# Side-chain swaps in a minibinder against a PIN domain-containing protein

The starting design is a 65-residue minibinder that lays two helices against a mostly helical surface of its target, a PIN domain-containing protein. Every structure and binding outcome described here is a computational prediction, and none comes from an experiment.

Target sequence: MATLVDTNVLVDVAVRDPVWLGWSRAALTRAAAEQPLLINPVIYAEFSVRYDDIETVDQLLPQSDFHREGLPWAAAFAAGVAFGRYRRTGGARERVLPDFMIGAHAAIRGYSILTRDPKGYRTYFPMVPLITPETHP

Starting binder sequence: RKAERDLEAAEERYRIALRAYLKYRESARRAGRNDPDTRNLLGVLAEMVADEARGVERARRRVAQ

The predicted pose of the binder on its target:
Amino acid sequence: MATLVDTNVLVDVAVRDPVWLGWSRAALTRAAAEQPLLINPVIYAEFSVRYDDIETVDQLLPQSDFHREGLPWAAAFAAGVAFGRYRRTGGARERVLPDFMIGAHAAIRGYSILTRDPKGYRTYFPMVPLITPETHP
Amino acid sequence: RKAERDLEAAEERYRIALRAYLKYRESARRAGRNDPDTRNLLGVLAEMVADEARGVERARRRVAQ
């Protein structure tokens, strides 16, 4: 019903990433043609790290382009459970709780995720359809 | 051994998922909750349990080799 836009895609466009701008902009355009684009408070917070005022962030993420939806409490709980499972894996612990909140939001509401980094979503939220450079070159 | 430590880790992840699912299911049943978010969370938690169960089975096979 909607596409959650992961932070990395938004940053690519905002900073005009020399490697990823082309793909991320095209992917946003294609996804917007099919379904509403959505962001949540976690995505907004991660994006906001780069800026020092809310008005700049709101201009870069205008509500006409990116619908805003709060994180459902069910998604918050699912994210906590997934993160607890993740902490019990071996190897490097590179993932942080916000990634699980984004995945859980999509899982609870039946959304797709547009992202350049699909691995964690595939592992912990395999029911979530993903739009990635590999699946949508 | 690595295979045995992997099995113990898989079993712990399974217990985490299962406990969360069973406790939430019982809480929702007692409260009479059947709204969409409750149903969807039950579904997501059940899938986590199924996924971890498959992980335990894979780890058990590696130990048995």

The binder's second helix supplies most of the interface. Its Leu41, Val44, Leu45 and Met48 cover a nonpolar patch formed by target Ala74, Phe77, Ala78, Val81, Ala82, Ala107 and Ile108. Binder Asn40 hydrogen-bonds to the backbone of target Ile108, and binder Glu47 rests on target Met127. Salt bridges join binder Asp37 to target Arg109, and binder Asp51 and Glu52 to target Arg85. On the binder's first helix, Glu12, Arg13 and Ile16 gather around target Arg88, while Ala20 touches target Val81.

Each step makes one swap in the binder and is compared with the reference, meaning the best design so far. The starting design is the first reference.

Step 1. Glu52Gly removes a side chain that lies against target Arg85 and forms a salt bridge with it. Predicted binding is about the same, and the reference stays. Glycine hardly reaches Arg85, but binder Arg13 gains a backbone hydrogen bond with that residue, and binder Ile16 and Ala17 now touch it. Binder Val44 and Met48 lose contact with target Ile108 and Ala78, respectively. The gains may offset the losses, or the salt bridge may contribute little.

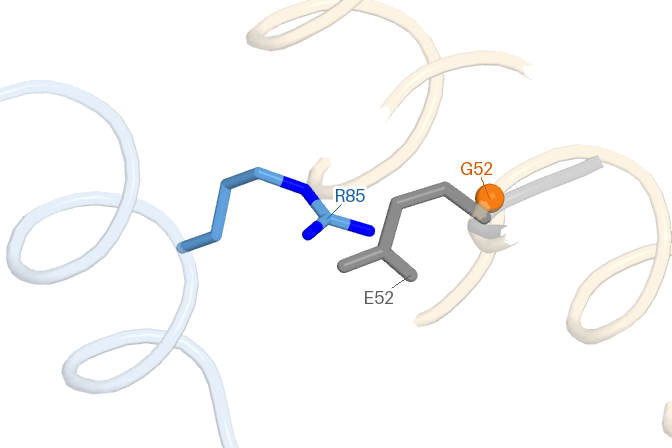
Glu52Gly beside target Arg85, with the old side chain in gray, the new one in orange and the target's residues in blue. Each close-up shows one of several predicted models, with close polar atoms joined by dashes; the description keeps to bonds found in a majority of the models.

Step 2. Leu45Ala shortens a leucine that sits on target Phe77 and Val81. The swap is predicted to weaken binding greatly and is set aside. No reliable bound arrangement emerges, so there are no new contacts to read. A methyl group probably cannot fill the space over these nonpolar residues.

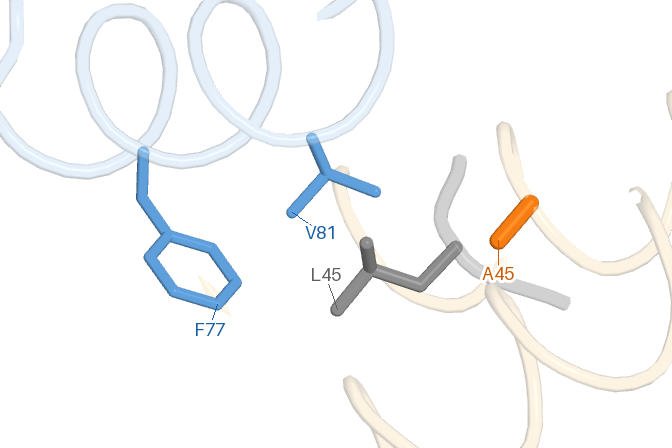
Leu45Ala with target Phe77 and Val81.

Step 3. Leu45Met puts a longer, unbranched side chain in place of the same leucine on target Phe77 and Val81. Modelled binding weakens, so leucine stays. Methionine keeps Phe77 but loses Val81, and the binder's first helix gives up the Glu12 salt bridge to target Arg88 along with contacts to target Arg85 and Val81. Taken with the alanine result, this suggests that the site needs leucine's shape as well as its nonpolar bulk.

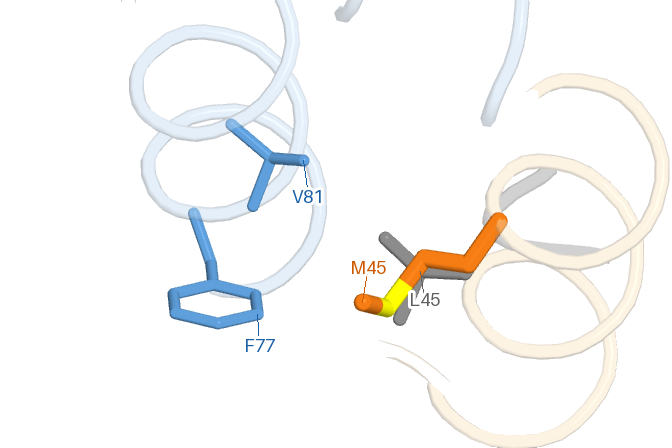
Leu45Met with target Phe77 and Val81.

Step 4. Leu41Met changes the residue nestled among target Ala74, Phe77, Ala78 and Ile108. The prediction is for much weaker binding, and the reference is unchanged. The binder cannot be placed on the target with confidence. Although the two side chains are similar in size, branched leucine may fit this hollow in a way that the more flexible methionine cannot.

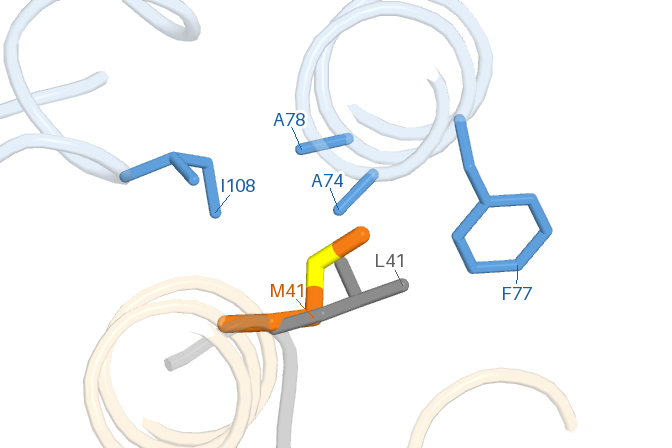
Leu41Met among target Ala74, Phe77, Ala78 and Ile108.

Step 5. Glu52Arg reverses the charge of a residue paired with target Arg85. This is predicted to weaken binding sharply, and Glu52 remains. There is no trustworthy model of the complex, but repulsion or crowding between the arginines is a plausible cause. Since glycine is tolerated, adding a bulky positive group here seems more costly than removing the negative one.

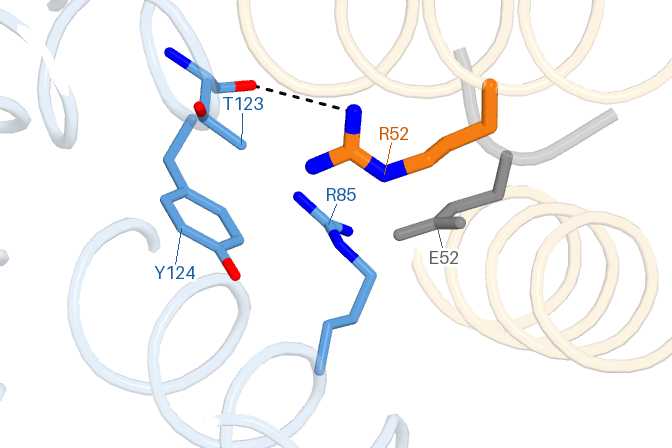
Glu52Arg near target Arg85, Thr123 and Tyr124.

Step 6. Glu47Trp places a large aromatic ring where glutamate touches only target Met127. The swap is predicted to strengthen binding, and this design becomes the reference. Tryptophan keeps Met127 and extends over target Tyr124 and Pro126. Elsewhere, binder Asp37 gains contact with target Ile108, while binder Glu12 loses its salt bridge and binder Arg13 and Ala20 part from target Arg85 and Val81, respectively. Covering more nonpolar surface with the broad ring probably outweighs those losses.

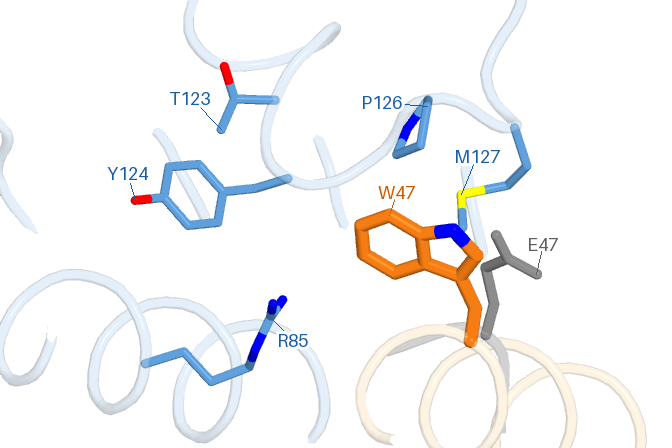
Glu47Trp with target Arg85, Thr123, Tyr124, Pro126 and Met127.

Step 7. Asp37Ile replaces an acid that touches target Ile108 and forms a salt bridge with target Arg109. Computed binding holds roughly level, so the swap is not carried forward. Isoleucine lies against both residues, and binder Val44 picks up target Met127. Nonpolar contact appears to be an even trade for the charge pair.

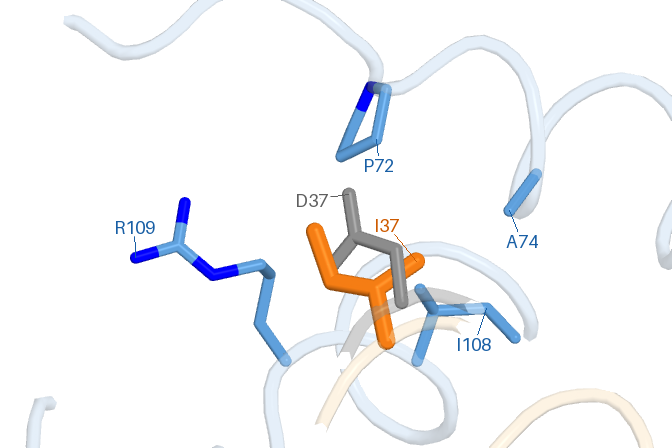
Asp37Ile with target Pro72, Ala74, Ile108 and Arg109.

Step 8. Glu52Thr puts a short, neutral side chain in place of the glutamate bridging to target Arg85. Binding is predicted to weaken, and glutamate is kept. Threonine still touches Arg85, without the salt bridge. Binder Glu12 and Arg13 recover their earlier contacts, and binder Ala20 meets target Phe77. Lost charge alone is a doubtful explanation, because glycine is tolerated in the starting design, and the contacts do not clearly account for the difference.

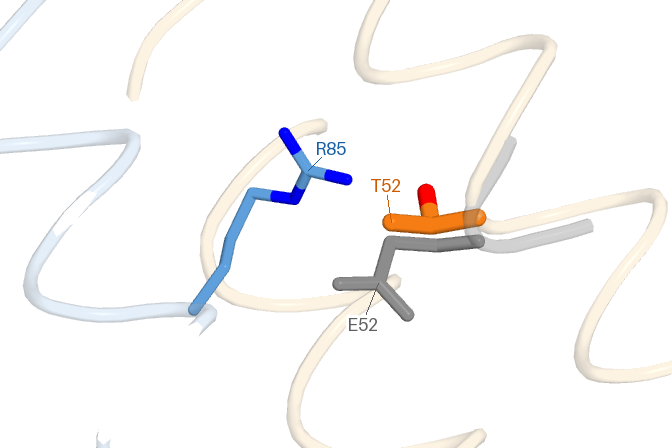
Glu52Thr beside target Arg85.

Step 9. Asp51Glu adds one methylene group to the other acid that pairs with target Arg85. Predicted binding weakens, leaving the reference as it is. The longer side chain only grazes Arg85, and binder Glu52 no longer lies closely against that arginine. Because the charge is unchanged, the likely cause is geometry: a salt bridge needs its carboxylate at a suitable distance and angle.

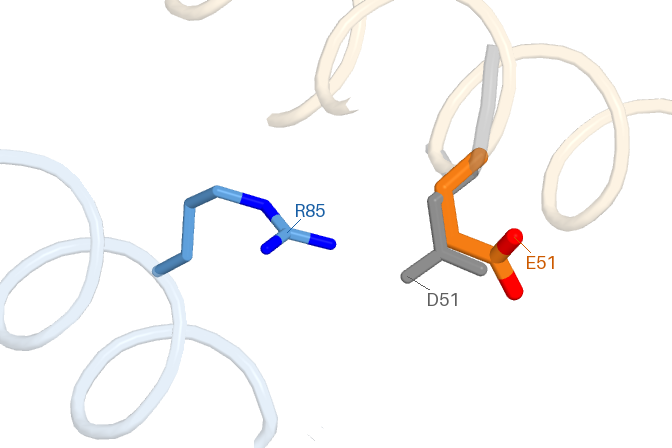
Asp51Glu beside target Arg85.

Step 10. Asn40Tyr exchanges an amide that touches target Ile108, and hydrogen-bonds to its backbone, for an aromatic ring. A large weakening of binding is predicted, and Asn40 stays. No dependable placement of the binder is found. Tyrosine probably cannot reproduce the short-range hydrogen bond and may also crowd the target's backbone, though this swap cannot separate the two effects.

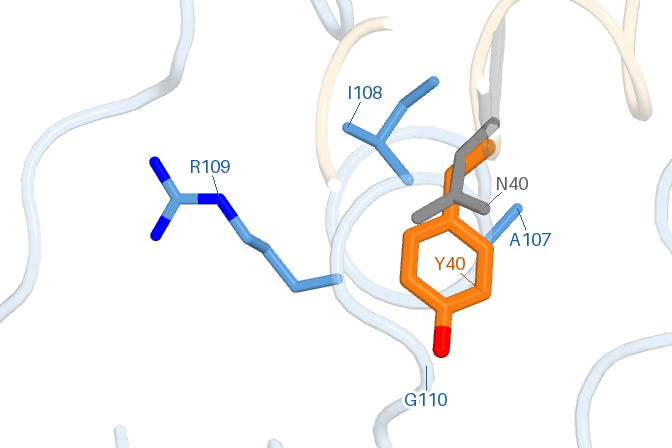
Asn40Tyr with target Ala107, Ile108, Arg109 and Gly110.

Step 11. Pro36Met alters a second-helix residue that has no lasting contact with the target. Expected binding is essentially unchanged, and the reference keeps proline. Methionine makes no consistent contact either, which suggests that extra nonpolar bulk offers little where it has no surface to settle on.

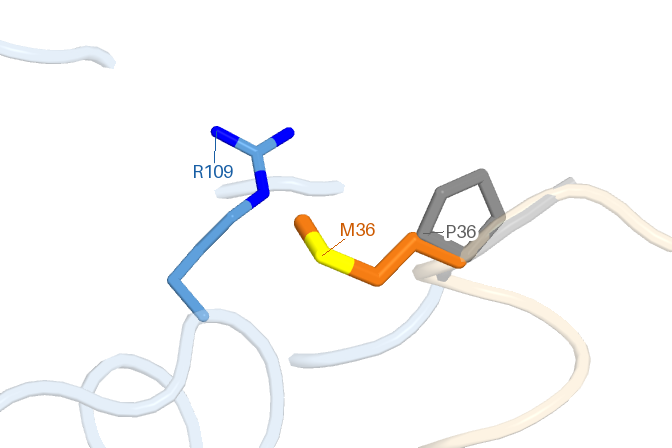
Pro36Met with target Arg109.

Step 12. Trp47Thr trades the ring covering target Tyr124, Pro126 and Met127 for a small polar side chain. It is predicted to weaken binding and is dropped. Threonine retains Pro126 and Met127 but misses Tyr124. Binder Asp51 also loses its salt bridge, although binder Arg13 and Ala20 gain contacts. Reduced coverage and the missing charge pair could both contribute.

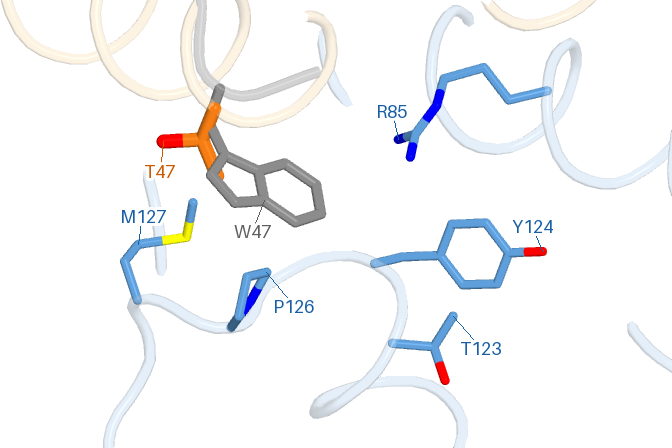
Trp47Thr with target Arg85, Thr123, Tyr124, Pro126 and Met127.

Step 13. Trp47Met offers the same target patch of Tyr124, Pro126 and Met127 a flexible nonpolar chain. Modelled binding is weaker, so tryptophan remains. Methionine touches Pro126 and Met127 but not Tyr124, and no other contacts change. This points more directly to Tyr124 as a likely source of tryptophan's advantage.

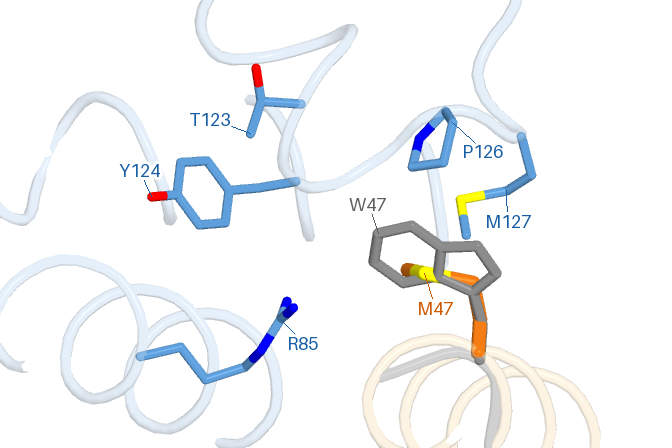
Trp47Met with target Arg85, Thr123, Tyr124, Pro126 and Met127.

Step 14. Trp47Val substitutes a compact, branched side chain for the ring on target Tyr124, Pro126 and Met127. The swap is expected to weaken binding, and the reference stands. Valine reaches only Pro126 and Met127, while binder Val44 gains contact with Met127. Glutamate, threonine, methionine and valine all miss Tyr124, so the ring's reach and flat face seem to matter beyond hydrophobicity alone.

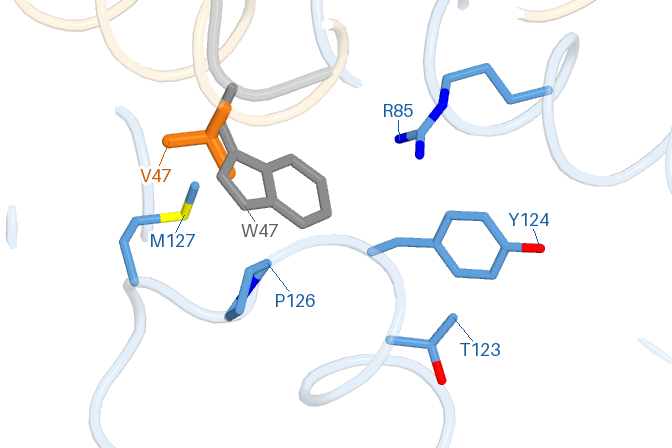
Trp47Val with target Arg85, Thr123, Tyr124, Pro126 and Met127.

Step 15. Ala20Ile enlarges a first-helix residue that, in the current reference, has no stable contact with the target. Predicted binding strengthens, and the new reference carries Ile20 along with Trp47. Isoleucine reaches target Phe77 and Val81, the same residues that binder Leu45 covers. It probably fills a gap and lets the first helix share in burying the nonpolar patch.

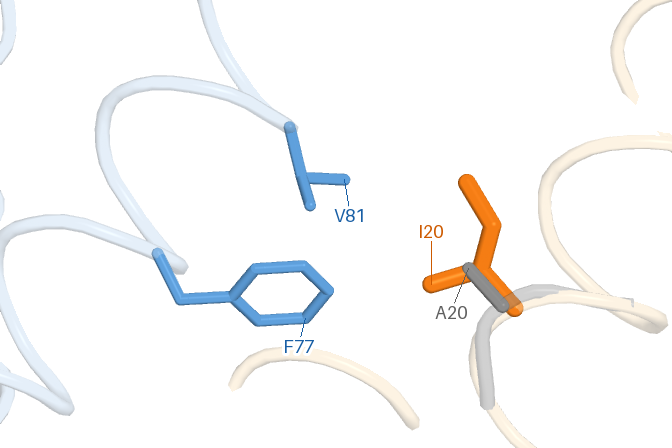
Ala20Ile with target Phe77 and Val81.

Step 16. Ala17Met lengthens a residue about one helical turn earlier, which makes no persistent target contact. The swap is predicted to strengthen binding and joins Ile20 and Trp47 in the reference. Methionine lies against target Val81 and Arg85. Arginine has a hydrocarbon stem below its charged tip, and covering that stem together with the valine may explain the gain.

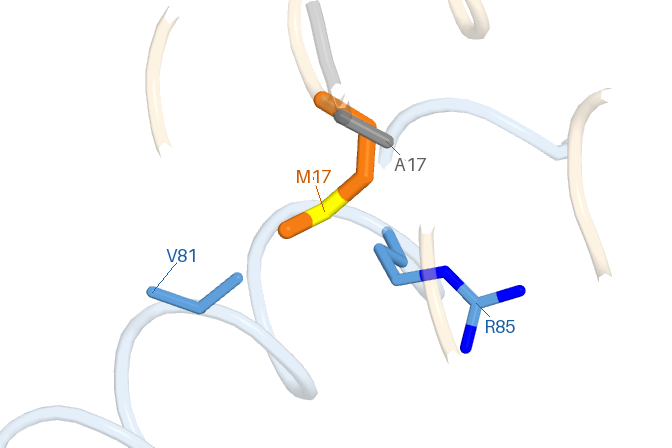
Ala17Met with target Val81 and Arg85.

Step 17. Asp51Glu lengthens the acid paired with target Arg85, this time with binder Met17 and Ile20 present. Binding is predicted to weaken, and Asp51 is retained. Glutamate loses the salt bridge and scarcely meets Arg85, with no contact changes elsewhere. The same result in two backgrounds supports the idea that aspartate's shorter reach suits this site.

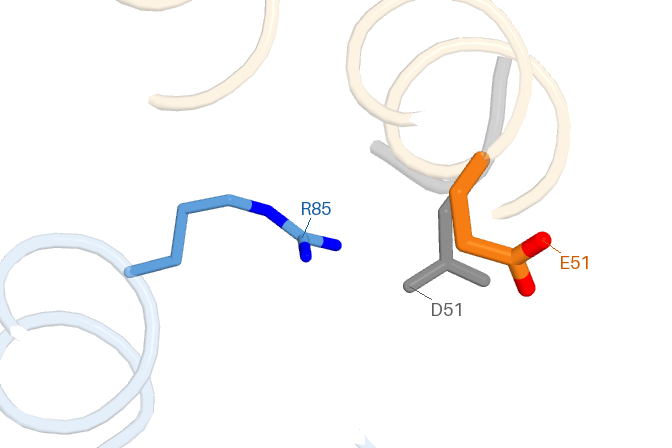
Asp51Glu beside target Arg85.

The best design overall is the reference from step 16, which carries Ala17Met, Ala20Ile and Glu47Trp. It is predicted to bind far more strongly than the starting design, and its interface is modelled with confidence.

Final binder sequence: RKAERDLEAAEERYRIMLRIYLKYRESARRAGRNDPDTRNLLGVLAWMVADEARGVERARRRVAQ

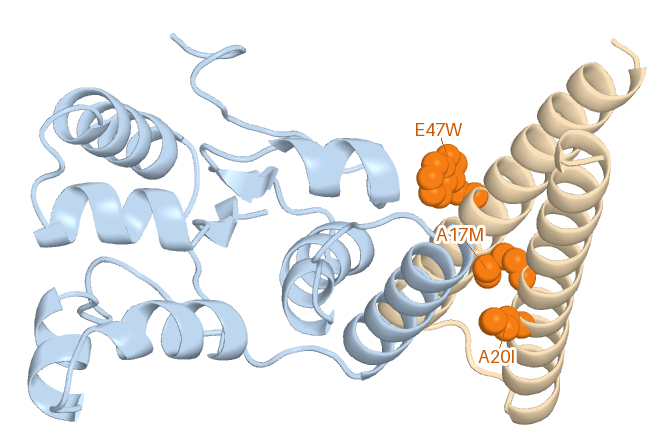
The whole final complex, with the target in pale blue, the binder in pale orange and the side chains from Ala17Met, Ala20Ile and Glu47Trp as orange spheres.

For this target, the predictions favor closely fitted nonpolar side chains over the surface around target Phe77, Val81 and Ile108. Binder Leu41 and Leu45 form the center of that contact, and Ile20 and Met17 extend it from the first helix where alanines fall short. At binder position 47, they favor a large aromatic ring that reaches target Tyr124 as well as Pro126 and Met127. The preferred polar partners are short and precisely placed: binder Asn40 for the backbone of target Ile108, and binder Asp51 for target Arg85.

The predictions argue against methionine at binder position 41 or 45, alanine at 45, tyrosine at 40, smaller side chains at 47 and a longer acid at 51. Binder position 52 accepts glutamate or glycine, but threonine and especially arginine are best avoided. Binder positions 36 and 37 appear more forgiving, although each has been tried with only one alternative.